# Reading a minibinder interface, mutant by mutant

The target is the ArnR1-like winged helix-turn-helix domain-containing protein from a Thermoprotei archaeon.

Target sequence: MFMGNKVEESYKRFERYRALTYRFFRAYGALNILMLLELLGPASLLSEVARYTKGGAGLRLLEELGLVKRFKADRTEVVMLTDKGSRVARLLIQACDVILEGDRDG

Starting binder: EDEDEESEEFIELLGFLRRMFYRRFENGDEEDRKFLIRRMAIILKALRKTADGEVQEIVEEFLEELEELWEELQ

Predicted starting complex, target first:
Amino acid sequence: MFMGNKVEESYKRFERYRALTYRFFRAYGALNILMLLELLGPASLLSEVARYTKGGAGLRLLEELGLVKRFKADRTEVVMLTDKGSRVARLLIQACDVILEGDRDG
Amino acid sequence: EDEDEESEEFIELLGFLRRMFYRRFENGDEEDRKFLIRRMAIILKALRKTADGEVQEIVEEFLEELEELWEELQ
């Protein structure tokens, strides 16, 4: 009986994460752009990442979540990570590295 | 006045970019530092094409700093 409350709280917490991950899933390229910006240095020209943006949804989501900042001077646009964006990107890269680290022996 | 507000926003963003650069530069090894300088130069040179006034001065000053840092790494 009372174990149900703890399980229910876990599912409620999970639903918040699922809503967030679903937004990332629907926003083409958001996770990839985030990681790429961390790897290129904290910033890039929009033209350097444009092939991963397709329709802008990924960058828009990252901006809405406070993970990137964008600024445009005339025809030049720069995309840069915020401090939060860099922390998230590093965690994602670490997760990818863990997934990949067992693949070498084969 | 709208132009002044927009210029101030650019100056703040350039300041943020500069702080992010030095944070990574100070924590990086020699290859990281060379990579960061090259990356930042690309961005600043692109911004220089359209910058004027105070923004242009900041961009030019930052580019000069990068040249000095590059020479120190050689």

All structures and effects described here come from computation, and none has been measured experimentally.

## The target's strands and nearby loops

What happens with R23K and I43K, when binder R23 forms a salt bridge with target D83 and binder I43 rests against target A43, S44 and V78? The mutant is expected to be a much weaker binder, and the starting design remains the running best. No reliable bound structure emerges. Burying a charge in the isoleucine's place is a plausible cause, though the two changes are not separated.

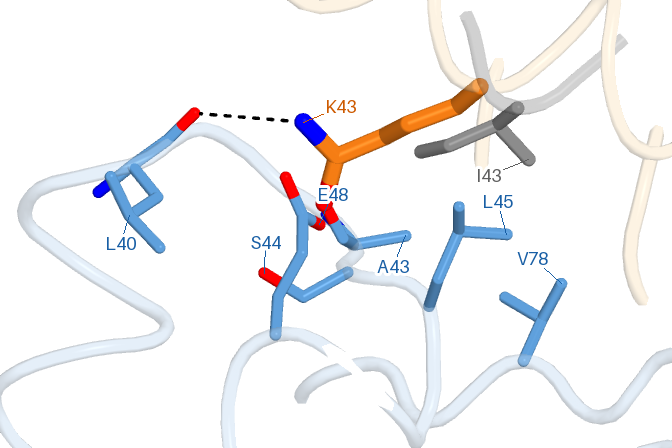
Binder change I43K beside target A43, S44 and V78, with the old side chain gray, the new one orange and target residues blue. Each close-up shows one of several predicted models, with close polar atoms joined by dashes; the text follows the consensus of the predictions, so the two can differ.

Do two valines, A46V and T50V, help where binder A46 touches target L45, and binder T50 touches target A73 and D74 and hydrogen-bonds to the A73 backbone? Predicted binding is about unchanged, so neither is kept. The valines meet the same neighbors, and their added nonpolar surface may offset the lost hydrogen bond.

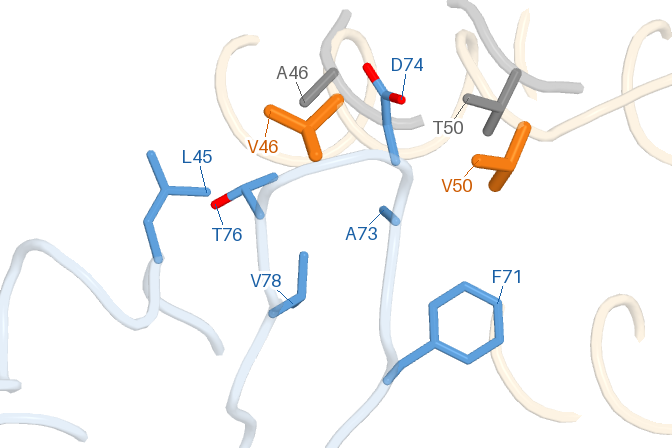
T50V and A46V near target L45, A73 and D74, with the old binder laid onto the new pose.

How about L13Y and M20I, with binder L13 lying against target K69 and F71, and binder M20 against target P42? This pair is computed to be unfavorable and is dropped. Tyrosine finds no new partner, isoleucine adds target T82, and binder T50 loses its packing against target A73. The polar hydroxyl or the stiffer, branched isoleucine may fit poorly, but the contacts do not say which.

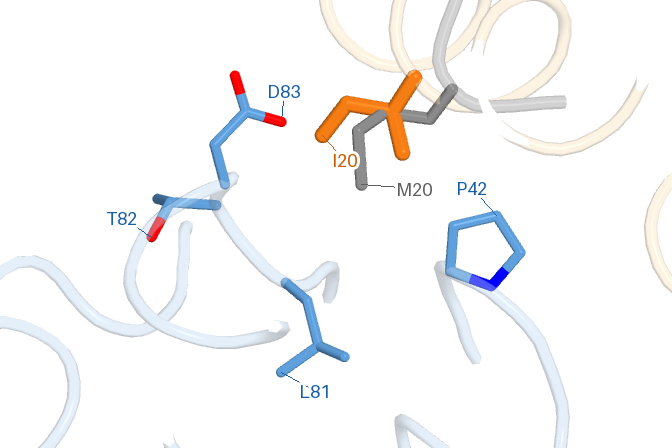
M20I near target P42 and T82.

Suppose binder L13, next to target K69 and F71, takes the change L13F, together with T50V beside target A73 and D74: what then? The mutant is expected to be a stronger binder and becomes the running best. Binder F13 keeps both neighbors and also reaches target V78 and M80. Binder V50 adds target T76, and binder E9 now leans on target F71. Since T50V made little difference in its earlier pairing, the likelier contributor is the phenyl ring spreading across the nonpolar face of the strands.

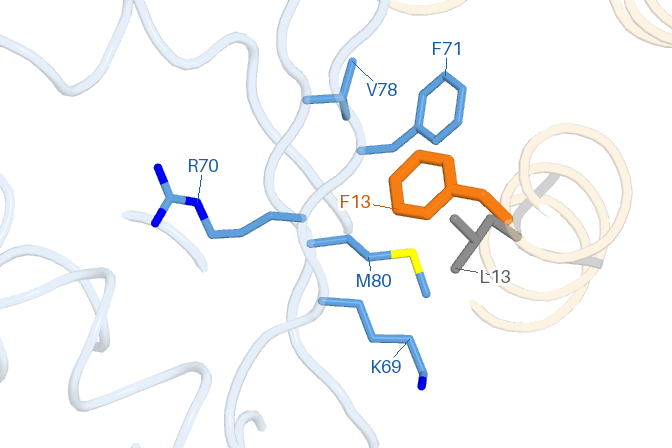
L13F among target K69, F71, V78 and M80.

What follows from E9K and I43F, given that binder E9 touches target F71 and binder I43 sits against target A43, S44 and V78? The changes are computed to be strongly unfavorable and are discarded. Once again the binder cannot be placed with confidence. Both mutants that replace I43 share this result, suggesting a site that suits neither charge nor extra bulk, although the charge reversal at position 9 may also cost something.

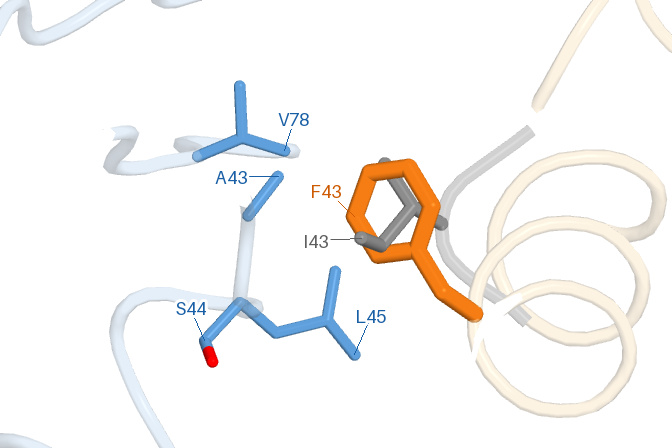
I43F beside target A43, S44, L45 and V78.

## The helix end at target E38 to L40

Binder R24 forms a salt bridge with target E38, bonds to its backbone and touches target G41 and P42, while binder F35 rests on target L40. What do R24Y and F35R do? They are computed to be favorable, and both enter the running best.

Binder Y24 hydrogen-bonds to target E38 and S86 and lays its ring against E38 and P42. The change also removes a positive charge from beside target R90. Binder R35 still touches target L40 and adds hydrogen bonds to the backbone of L39 and L40. Carbonyls at the end of a helix often lack partners, which probably suits arginine. Elsewhere, binder R19 gains a salt bridge with target D83, and binder R39 bonds to the backbone of target A43. Either change could carry the gain.

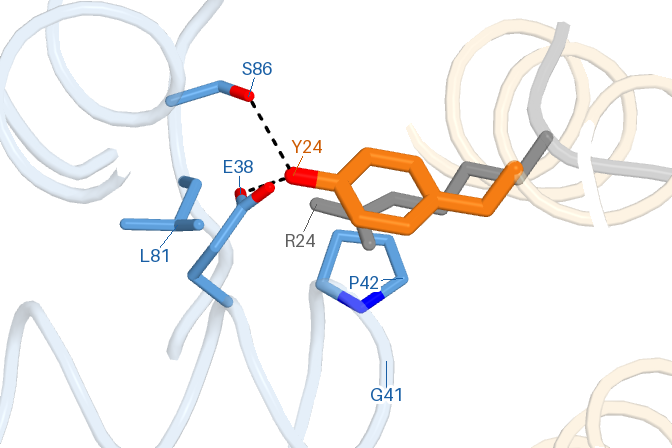
R24Y near target E38, P42 and S86.

## Around target F71, A73 and D83

Is anything gained from E9I and V50T, where binder E9 contacts target F71 and binder V50 contacts target A73 and D74? A weaker binder is expected, and the running best stands. Both new side chains keep the same partners, so the contacts offer little explanation. One possibility is that glutamate suits this target strand, which is rich in lysine and arginine.

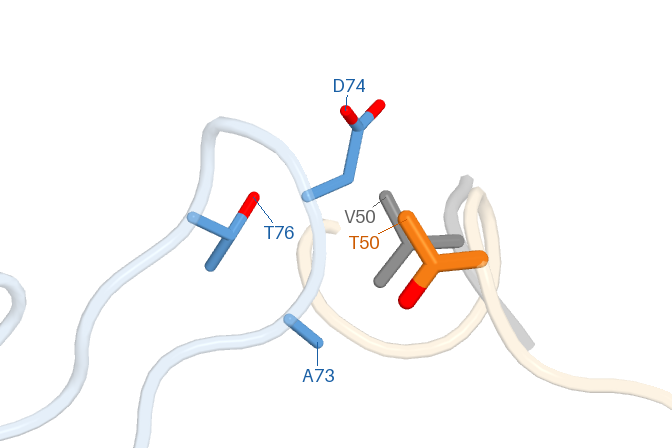
V50T beside target A73, D74 and T76.

How do F10N and L17M fare, with binder F10 against target F71 and binder L17 against target M80? They are computed to be highly unfavorable and are left behind. Binder N10 still touches F71 and binder M17 adds target A43, but the salt bridge from binder R19 to target D83 disappears. A small polar amide probably covers F71 less well than a ring does, though methionine may share the blame.

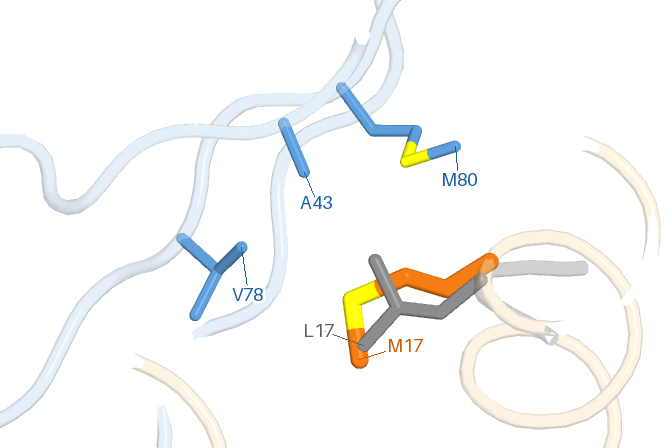
L17M near target A43, V78 and M80.

What if E9N shortens the binder glutamate that touches target F71, while A46L enlarges the binder alanine that touches target L45? This mutant is expected to be a weaker binder and is not kept. Leucine stays on L45, whereas asparagine only grazes F71. Every replacement of E9 has accompanied a decline, hinting that its length and charge both matter, but each came with a second change.

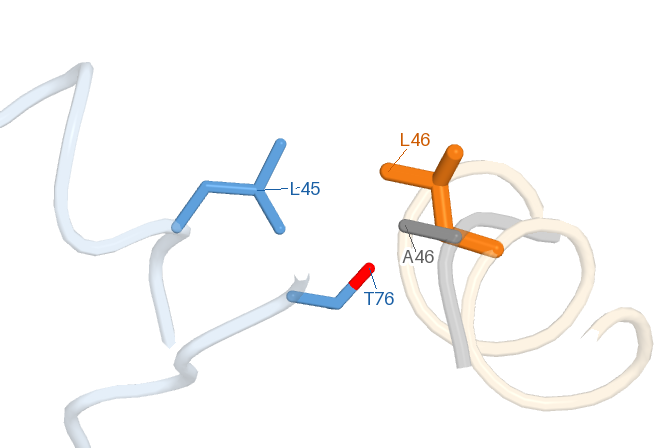
A46L beside target L45 and T76.

Binder R23 pairs with target D83 but lies near the like charge of target R90. What comes of R23Y, along with V50T at target A73 and D74? The combination is computed to be very unfavorable, leaving the running best in place. Binder Y23 hydrogen-bonds to R90 and gives up the salt bridge, while T50 keeps the valine's neighbors. Pairing with D83 seems to be worth more than relief from R90, though threonine may contribute to the loss.

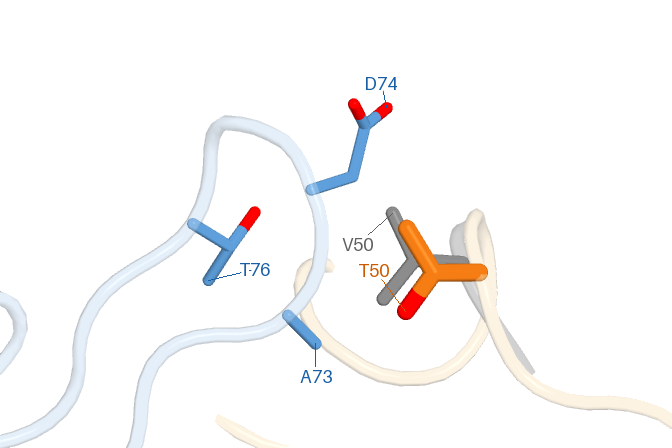
V50T with target A73, D74 and T76.

## From target K69 across to P42 and D83

Binder E6 has no steady contact with the target, and binder F16 lies against target K69 and M80. How does the design respond to E6Y and F16D? It is expected to be a stronger binder, and this mutant becomes the running best.

Binder Y6 joins the side chains around target F71, and binder F10 gains contact with target A73. Binder D16 forms a salt bridge with K69 while still touching M80. The gain may come from more aromatic cover on F71, from matching the lysine's charge, or from both. A nonpolar residue beside a lysine meets only its hydrocarbon stem, whereas an acid can engage its tip.

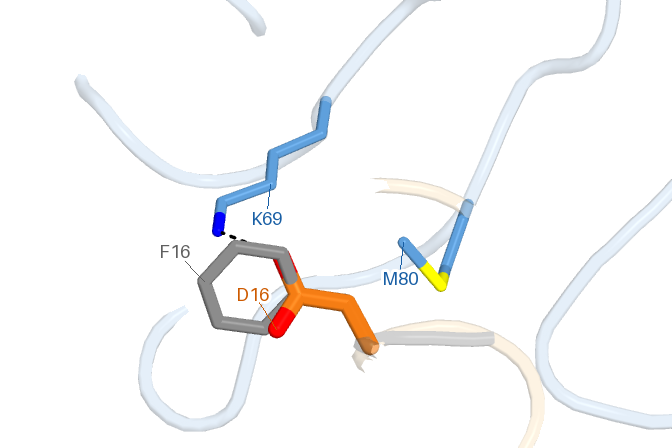
F16D beside target K69 and M80.

What about M20L and Y24W, when binder M20 touches target P42, M80 and L81, and binder Y24 hydrogen-bonds to target E38 and S86? The pair is computed to be unfavorable and is set aside. Leucine no longer reaches L81. Tryptophan does reach it, but trades the tyrosine's hydrogen bonds for one to the E38 backbone, and binder F13 loses target K69. Both replacements of M20 accompany declines, so its long, flexible chain may fit this spot best.

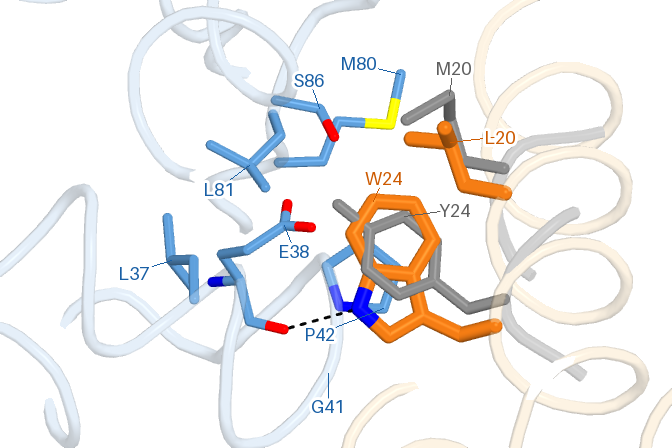
Y24W and M20L near target E38, P42, M80, L81 and S86.

Does it matter if Y24F removes the binder hydroxyl that bonds to target E38 and S86, while A46W enlarges the binder alanine beside target L45? The effect is computed to be roughly neutral, and the running best is retained. Binder F24 lies against target E38, G41 and P42, and binder W46 stays on L45. Unless the changes offset each other, the ring at position 24 matters more than its hydroxyl, and position 46 has room to spare.

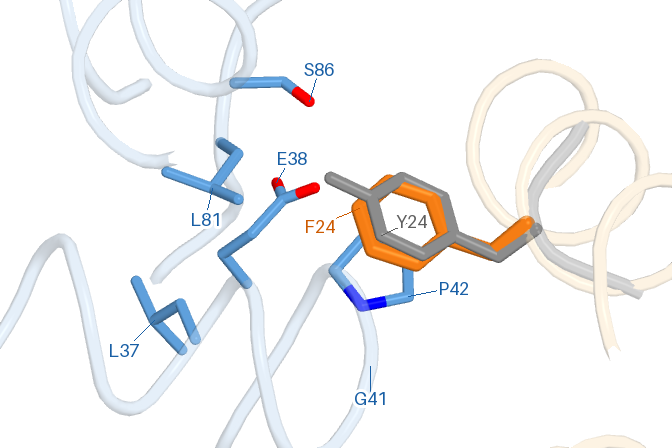
Y24F near target E38, G41, P42 and S86.

What results from R23K, at the binder's salt bridge with target D83, paired with D32T, at a binder position with no lasting target contact? The mutant is expected to bind about as well as the running best and is not adopted. Lysine preserves the salt bridge, and binder T32 finds no steady partner. Either positive residue appears to serve at position 23, which points to I43K as the likely problem in the first mutant.

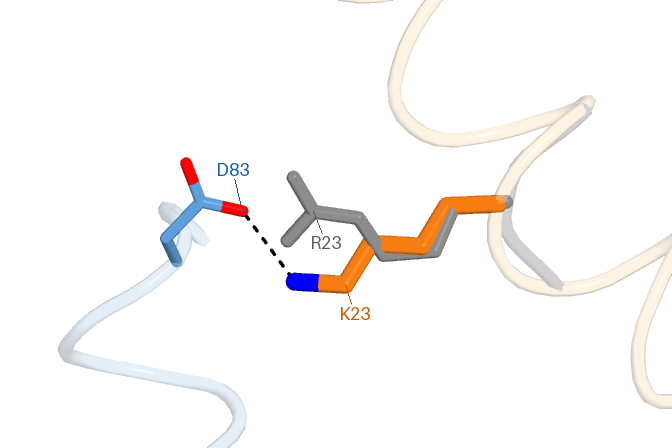
R23K beside target D83.

## The strand face and target L40

Binder F13 spans target K69, F71, V78 and M80, and binder L47 touches target V78. What happens when they trade side chains through F13L and L47F? A far weaker binder is expected, so the trade is rejected. Binder L13 holds only F71, while binder F47 reaches target F71, A73, T76 and V78. A ring at 47 apparently cannot replace one at 13, and it may crowd its own site.

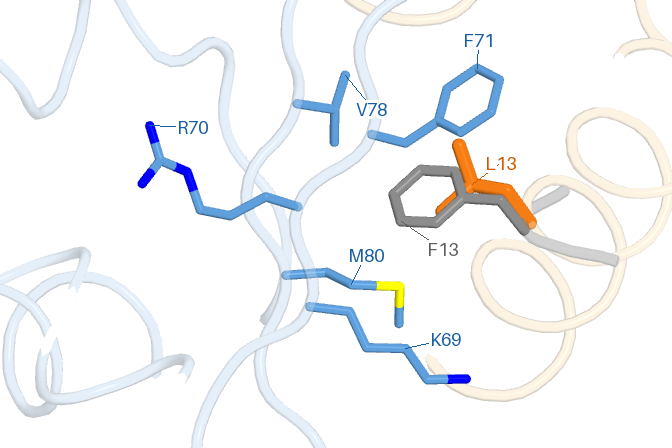
F13L among target K69, F71, V78 and M80.

How do F10L and D16F turn out, with binder F10 on target F71 and A73, and binder D16 paired with target K69? They are computed to be strongly unfavorable, and neither is carried forward. Binder L10 loses A73, and binder F16 touches target K69 and M80 without a salt bridge. Binder R35 also loses its packing against target L40. The missing charge pair and the smaller side chain at 10 could both contribute.

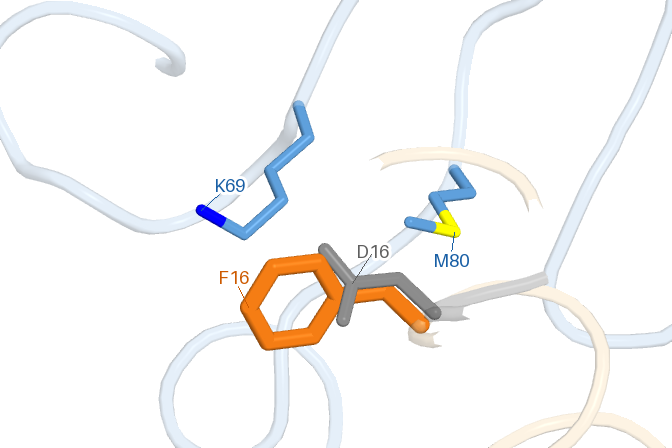
D16F beside target K69 and M80.

And if F10L, at target F71 and A73, comes with R35F, which replaces the binder arginine bonded to the backbone of target L39 and L40? The mutant is expected to be a weaker binder, and the running best holds. Binder L10 again loses A73. Binder F35 touches L40 but cannot donate those hydrogen bonds, and binder R39 loses its bond to target A43. Because F10L is common to this mutant and the previous one, the smaller decline suggests that R35F costs less than D16F.

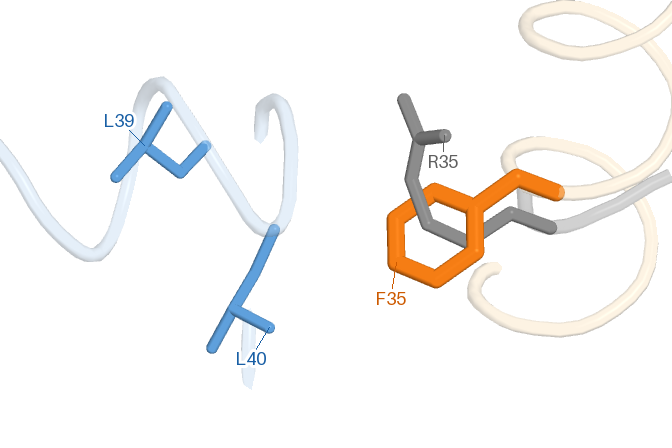
R35F beside target L39 and L40.

## The whole interface

The best design overall is the mutant that introduces E6Y and F16D, carrying L13F, R24Y, F35R and T50V from before. It is expected to be a much stronger binder than the starting design, and its interface is modelled with confidence.

Final binder: EDEDEYSEEFIEFLGDLRRMFYRYFENGDEEDRKRLIRRMAIILKALRKVADGEVQEIVEEFLEELEELWEELQ

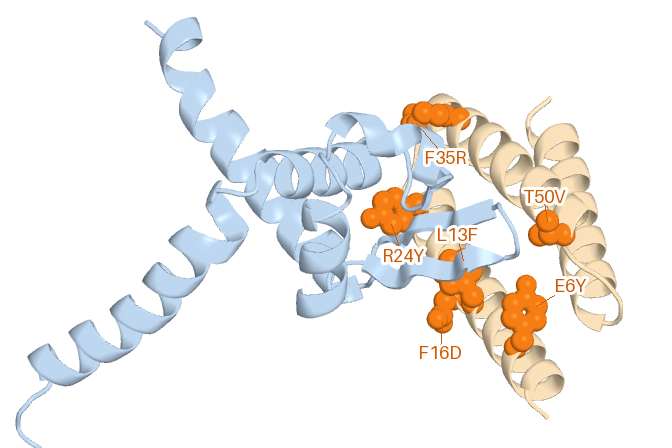
The whole final complex, with the target pale blue, the binder pale orange and the side chains that differ from the start as orange spheres.

The predictions favor a nonpolar center over the target's strands. Aromatic rings at binder positions 6, 10 and 13 surround target F71, with binder F13 extending to target V78 and M80. Binder I43 supplies a compact aliphatic side chain against target A43, S44 and V78, a flexible binder M20 reaches target P42 and L81, and binder V50 covers target A73 and D74.

Around that center, they favor matched polar partners: an acid at binder position 16 for target K69, positive residues at 19 and 23 for target D83, and arginines at 35 and 39 for the backbone near target L40. Binder position 24 takes tyrosine or phenylalanine against target E38 and P42, position 9 is best left as glutamate, and position 46 appears tolerant.

Since the changes come in pairs, each single preference remains an inference. With that caution, the predictions argue against charge or a bulky ring at binder position 43, against smaller side chains at 10 and 13, and against giving up the charge pairs at 16 and 23.